Side-chain swaps in a nanobody modelled against a Rap1a/Tai family immunity protein

The target, a Rap1a/Tai family immunity protein from Microvirga arabica (possibly a single domain of it), had this sequence: MISKISKISVYVLLMLGASSSINVTLAYFTQGEHLHKTCTTDPFSALRYVLGVVDAHEWDYIANDMPNSKICIPDEANGAQIRDTVCKYISDNPHVRHLPAVRLTFNSLESAFPCGGNTNRDLP

The starting binder, a nanobody of 124 residues, had this sequence: QVQLQESGGGLVQAGGSLRLSCAASGRTDSLILMGWFRQAPGKEREFVAAINLVTGKTYDADSVKGRFAISRDNAKNTVYLQMNSLKPEDTAVYYCAAAKRLYQIPSPEYYNYWGQGTQVTVSS

The target site combined a helical stretch (Glu58 to Ala63), an adjoining loop (Asp65 to Asp75) and the C-terminal tail (Pro114 to Pro124). The nanobody's CDR2 lay against the end of the helix and Asp65, CDR3 reached all three segments, CDR1 touched Ile62, and two framework residues met the tip of the tail. Residues are numbered sequentially along each chain, not by an antibody scheme. All structures and outcomes were computed, and none was confirmed by experiment.

(1) The first step, Pro108Arg, replaced a CDR3 proline that rested against the target's Leu123. The variant underperformed the starting design in silico. Arginine kept that contact, and binder Tyr59 gained a hydrogen bond to target Asp65, so the contacts did not account for the decline. The loop may have missed proline's rigidity.

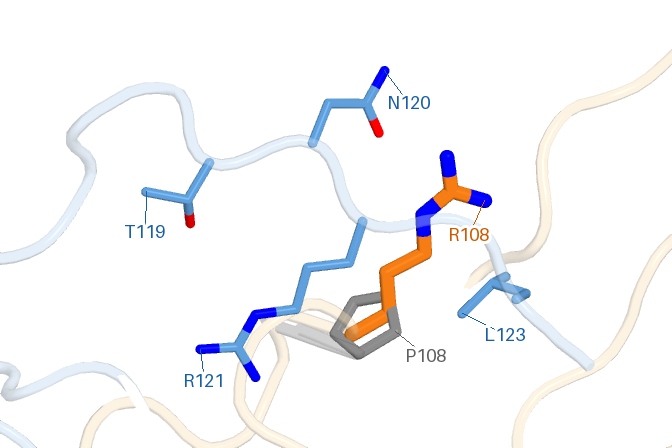
Pro108Arg near Thr119, Asn120, Arg121 and Leu123, with the old side chain in gray, the new one in orange and target residues in blue. Dashes in these pictures mark polar contacts in a single prediction; the description keeps to bonds found in a majority of the models.

(2) Leu102Arg put a charge into CDR3 where leucine had lain against the target's Ile62, Asp65 and Pro67. Predicted binding was essentially unchanged, and the swap was not kept. The arginine turned to other partners, forming a salt bridge with Glu58 and a hydrogen bond to the Ile73 backbone. Binder Tyr103 left Glu58 for Tyr61, Ile62 and Asp65, while binder Lys100 lost its salt bridge to Asp75. Gains and losses apparently cancelled.

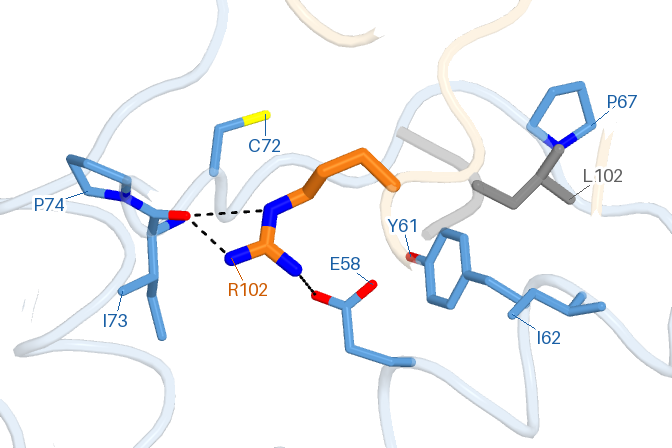
Leu102Arg among the target's Glu58, Ile62, Pro67 and Ile73.

(3) Tyr103Gly removed a CDR3 side chain that packed against the target's Glu58, Cys72 and Ile73, from a residue that also hydrogen-bonded to Glu58 and the Ile73 backbone. This was predicted to impair binding severely. No reliable complex emerged, suggesting that the tyrosine was an anchor spanning helix and loop. Glycine offers neither its surface nor its hydroxyl, and it also loosens the backbone.

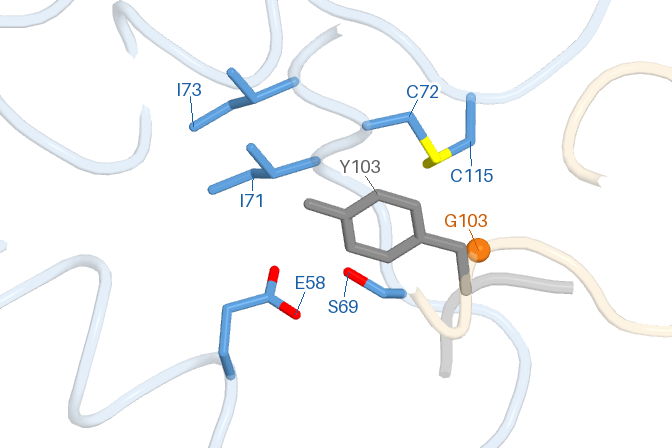
Tyr103Gly with the target's Glu58, Cys72 and Ile73.

(4) Tyr111Arg altered a CDR3 residue that had no consistent contact with the target. The variant fell far behind the best design so far in silico, and its placement on the target became uncertain. Interface contacts could not explain this, although the ring may have supported the shape of CDR3 from within the nanobody.

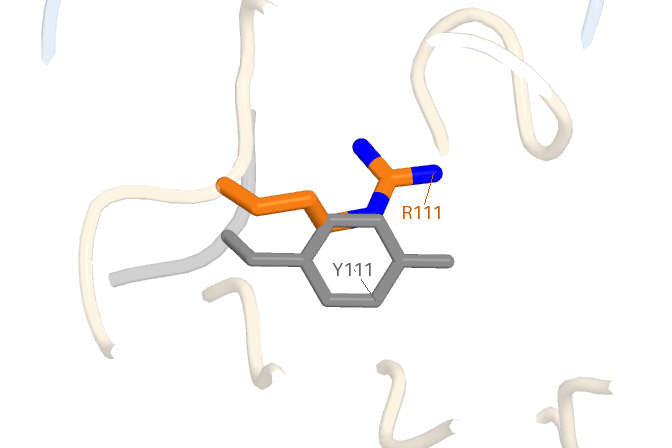
Tyr111Arg, with no target residue near enough to be drawn.

(5) In CDR2, Lys57Ser shortened a side chain that lay against the target's Asp65. The swap made no appreciable difference to predicted binding, and lysine stayed. Both the serine and binder Tyr59 formed hydrogen bonds to Asp65, so a small polar group seemed able to stand in for the positive charge.

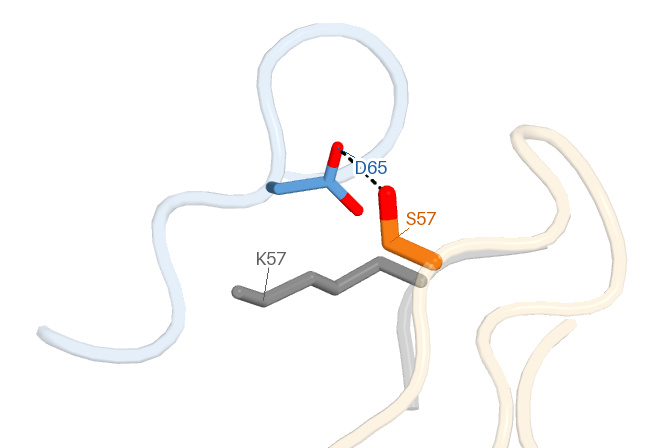
Lys57Ser beside the target's Asp65.

(6) Lys57Tyr placed an aromatic residue at the same position, where lysine had touched Asp65. It was predicted to diminish binding. Tyrosine still packed against the aspartate but made no hydrogen bond to it. Lysine had offered a complementary charge and serine a hydrogen bond, whereas the ring probably added bulk with neither benefit.

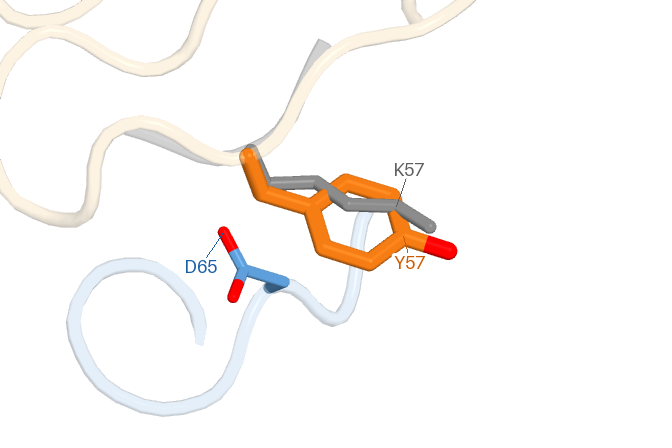
Lys57Tyr beside the target's Asp65.

(7) Thr55Lys changed a CDR2 threonine that sat against the target's Ala63 and Asp65 and hydrogen-bonded to the latter. Predicted binding was greatly impaired, and the nanobody no longer docked convincingly. Although lysine might seem a natural partner for aspartate, this spot probably required a short side chain with a well-placed hydroxyl.

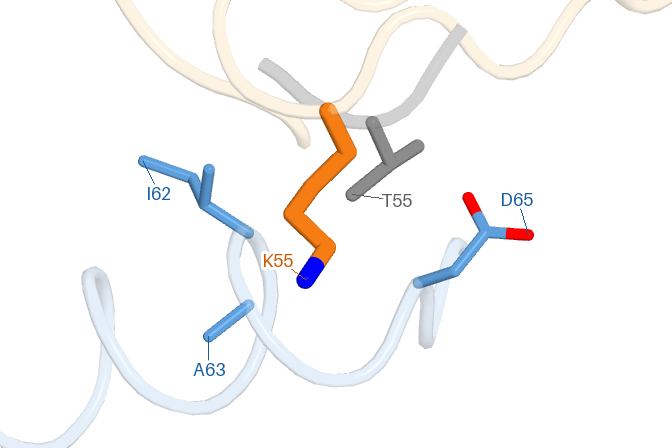
Thr55Lys near the target's Ile62, Ala63 and Asp65.

(8) The next step, Tyr110Glu, made an acid of a CDR3 residue that packed on the target's Cys72 and hydrogen-bonded to the Gly116 backbone. The design underperformed by a wide margin in silico, with no dependable binding mode. Glutamate lacks a broad ring to cover the cysteine, and its charge may have been poorly tolerated near backbone carbonyls.

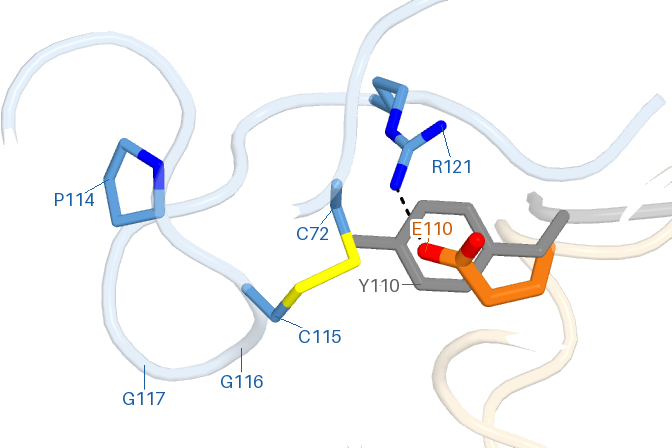
Tyr110Glu with the target's Cys72 and the stretch from Pro114 to Gly117.

(9) Val54Met lengthened a hydrophobic CDR2 side chain that met Trp59 and Ile62 on the target helix. A large loss of binding was predicted, and the complex could not be modelled with confidence. Because both residues are nonpolar, shape was the likelier cause: compact, branched valine may have fitted where a longer, flexible chain could not.

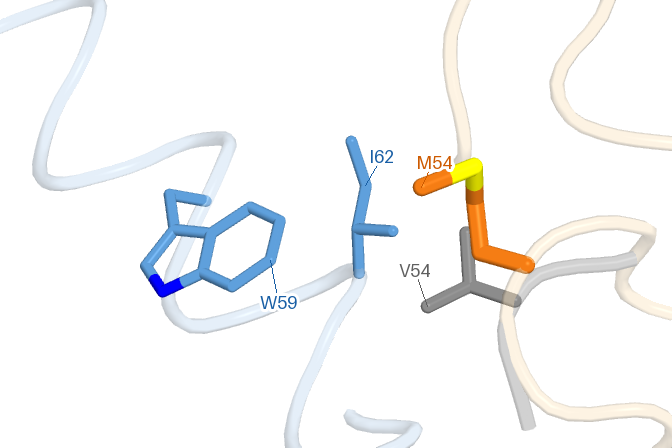
Val54Met against the target's Trp59 and Ile62.

(10) Arg101Lys exchanged one basic residue for another in CDR3, where arginine had packed on the target's Glu58 and formed salt bridges with it and Asp75. The two designs performed about equally in silico, and arginine was retained. Lysine preserved both interactions with Glu58 but gave up Asp75, implying that this second bridge contributed little.

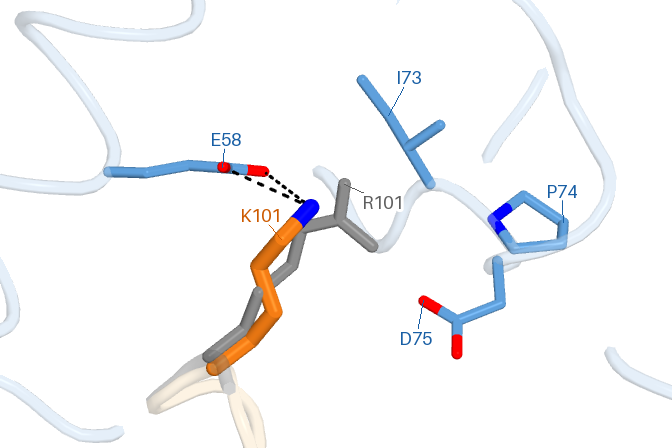
Arg101Lys near the target's Glu58 and Asp75.

(11) Leu102Gln introduced a neutral polar group in place of the leucine touching target Ile62, Asp65 and Pro67. This swap was predicted to diminish binding. Glutamine hydrogen-bonded to the backbone of Tyr61 and Met66, and binder Tyr59, Tyr103 and Gln104 found new contacts along the target loop. However, leucine's packing disappeared, as did that of Tyr59 on Pro67. Neutral hydrogen bonds seemingly repaid the loss less fully than arginine's salt bridge and rearrangement had.

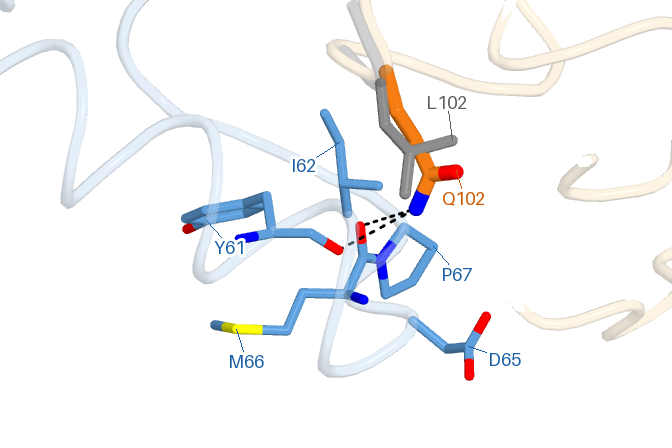
Leu102Gln among the target's Tyr61, Ile62, Asp65, Met66 and Pro67.

(12) Gln104Arg replaced a CDR3 glutamine whose only partner was the target's Cys115. The variant outperformed the starting design in silico and became the best design so far. Arginine kept Cys115, packed on Asn68 and hydrogen-bonded to the backbone of Pro67 and Ser69. Its long side chain carries several hydrogen-bond donors, which plausibly suited the loop's carbonyls. The nanobody also shifted: its Ile105 and Pro106 took over Leu123 from Arg45 and Pro108, Ile105 gained a backbone hydrogen bond to target Asn120, and Arg45 lost its bond to Pro124.

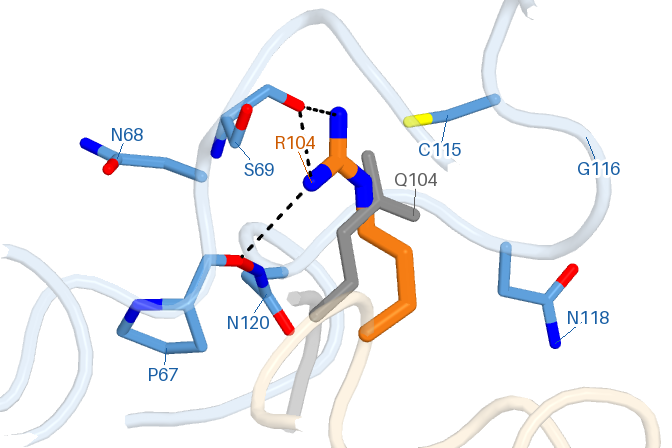
Gln104Arg with the target's Pro67, Asn68, Ser69 and Cys115.

(13) With Arg104 in place, Tyr59Phe removed the hydroxyl from a CDR2 residue that now touched the target's Pro67 and Leu123. It was predicted to impair binding sharply and was dropped. Phenylalanine held only Leu123, while binder Leu102 lost contact with Asp65 and Arg104 lost its hydrogen bond to Pro67. The hydroxyl had shown no direct bond to the target in this design, so it may have helped indirectly, by positioning neighbouring residues.

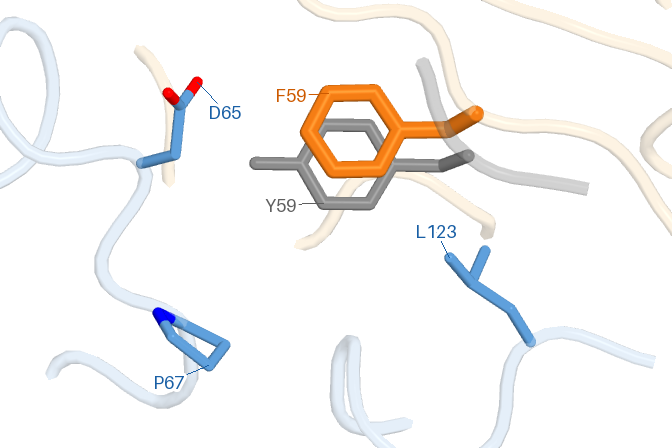
Tyr59Phe near the target's Asp65, Pro67 and Leu123.

(14) Glu109Tyr was also made on the Arg104 design, in which this CDR3 glutamate only grazed the target's Gly116 and Gly117. The swap was predicted to boost binding and was carried forward. Tyrosine packed against Asn118, Thr119, Arg121 and Leu123, hydrogen-bonded to the Thr119 backbone and used its own backbone to bond to Arg121. The broad ring probably gave the tail a surface to settle on. The nanobody shifted again, restoring the original tail contacts of Arg45 and Pro108 and giving up those recently gained by Ile105 and Pro106.

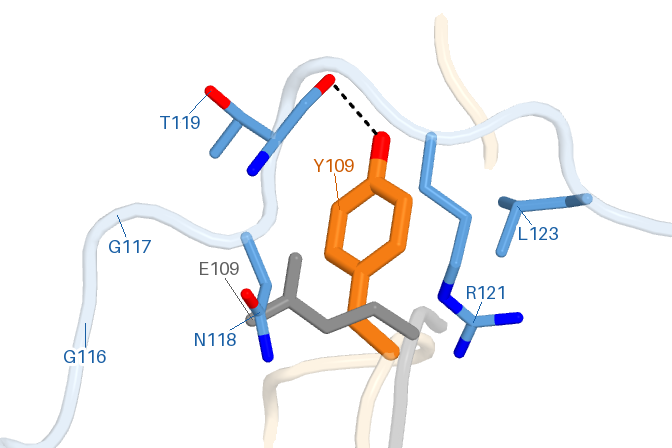
Glu109Tyr with the target's Asn118, Thr119, Arg121 and Leu123.

(15) Pro108Met, on the design carrying both retained swaps, revisited the proline resting on target Leu123. In silico it underperformed the best design so far by a large margin and yielded no trustworthy arrangement. Since both a charged and a nonpolar replacement had fared worse, proline's compact ring and restraint of the backbone probably mattered more than hydrophobicity alone.

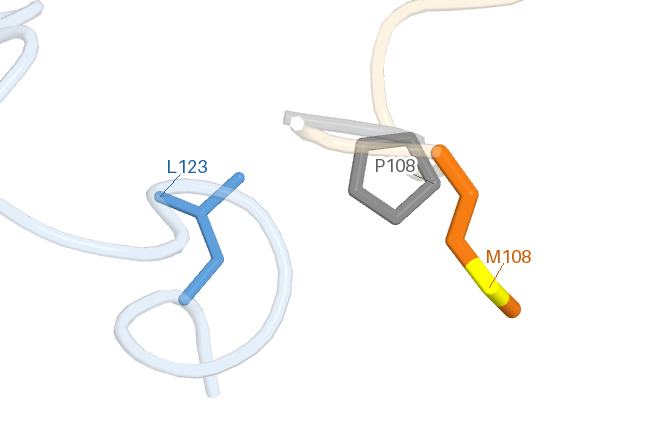
Pro108Met beside the target's Leu123.

(16) Leu102Phe enlarged the nonpolar side chain facing the target's Ile62, Asp65 and Pro67. Predicted binding was strongly diminished, and no well-defined complex was obtained. The rigid ring may have been too bulky for leucine's place and, unlike arginine or glutamine, unable to find polar partners instead.

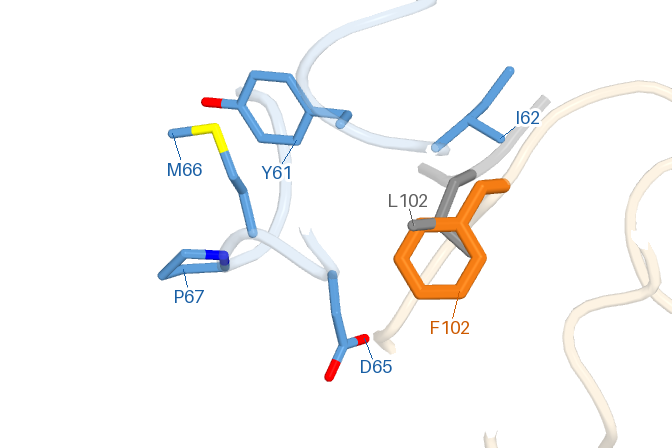
Leu102Phe among the target's Tyr61, Ile62, Asp65, Met66 and Pro67.

The best design overall carried Gln104Arg and Glu109Tyr. It far outperformed the starting nanobody in silico, with a confidently modelled interface, and had this sequence: QVQLQESGGGLVQAGGSLRLSCAASGRTDSLILMGWFRQAPGKEREFVAAINLVTGKTYDADSVKGRFAISRDNAKNTVYLQMNSLKPEDTAVYYCAAAKRLYRIPSPYYYNYWGQGTQVTVSS

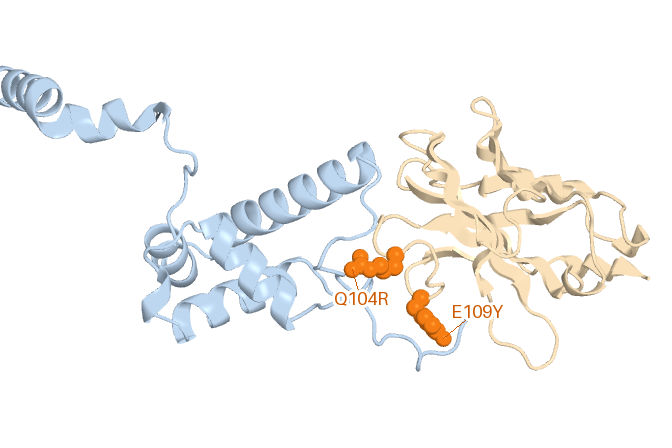
The final complex, with the target in pale blue, the binder in pale orange and the side chains that differ from the start as orange spheres.

Against the target helix and Asp65, the predictions favored compact binder residues: valine at 54 for Trp59 and Ile62, threonine at 55 for Ala63 and Asp65, and leucine at 102, where only arginine drew level by changing partners. Along the target loop and tail, they favored tyrosines at binder positions 103 and 110 to cover Cys72 and bond to nearby backbone, arginine at 104 to reach the backbone of Pro67 and Ser69, and tyrosine at 109 to meet the stretch from Asn118 to Leu123. Position 101 accepted either arginine or lysine opposite Glu58, and position 57 either lysine or serine opposite Asp65. The predictions argued against longer or bulkier side chains at 54, 55 and 102, a ring at 57, glycine at 103 and an acid at 110. They also favored preserving Tyr59, Pro108 and Tyr111, which appeared to matter beyond their direct contacts with the target.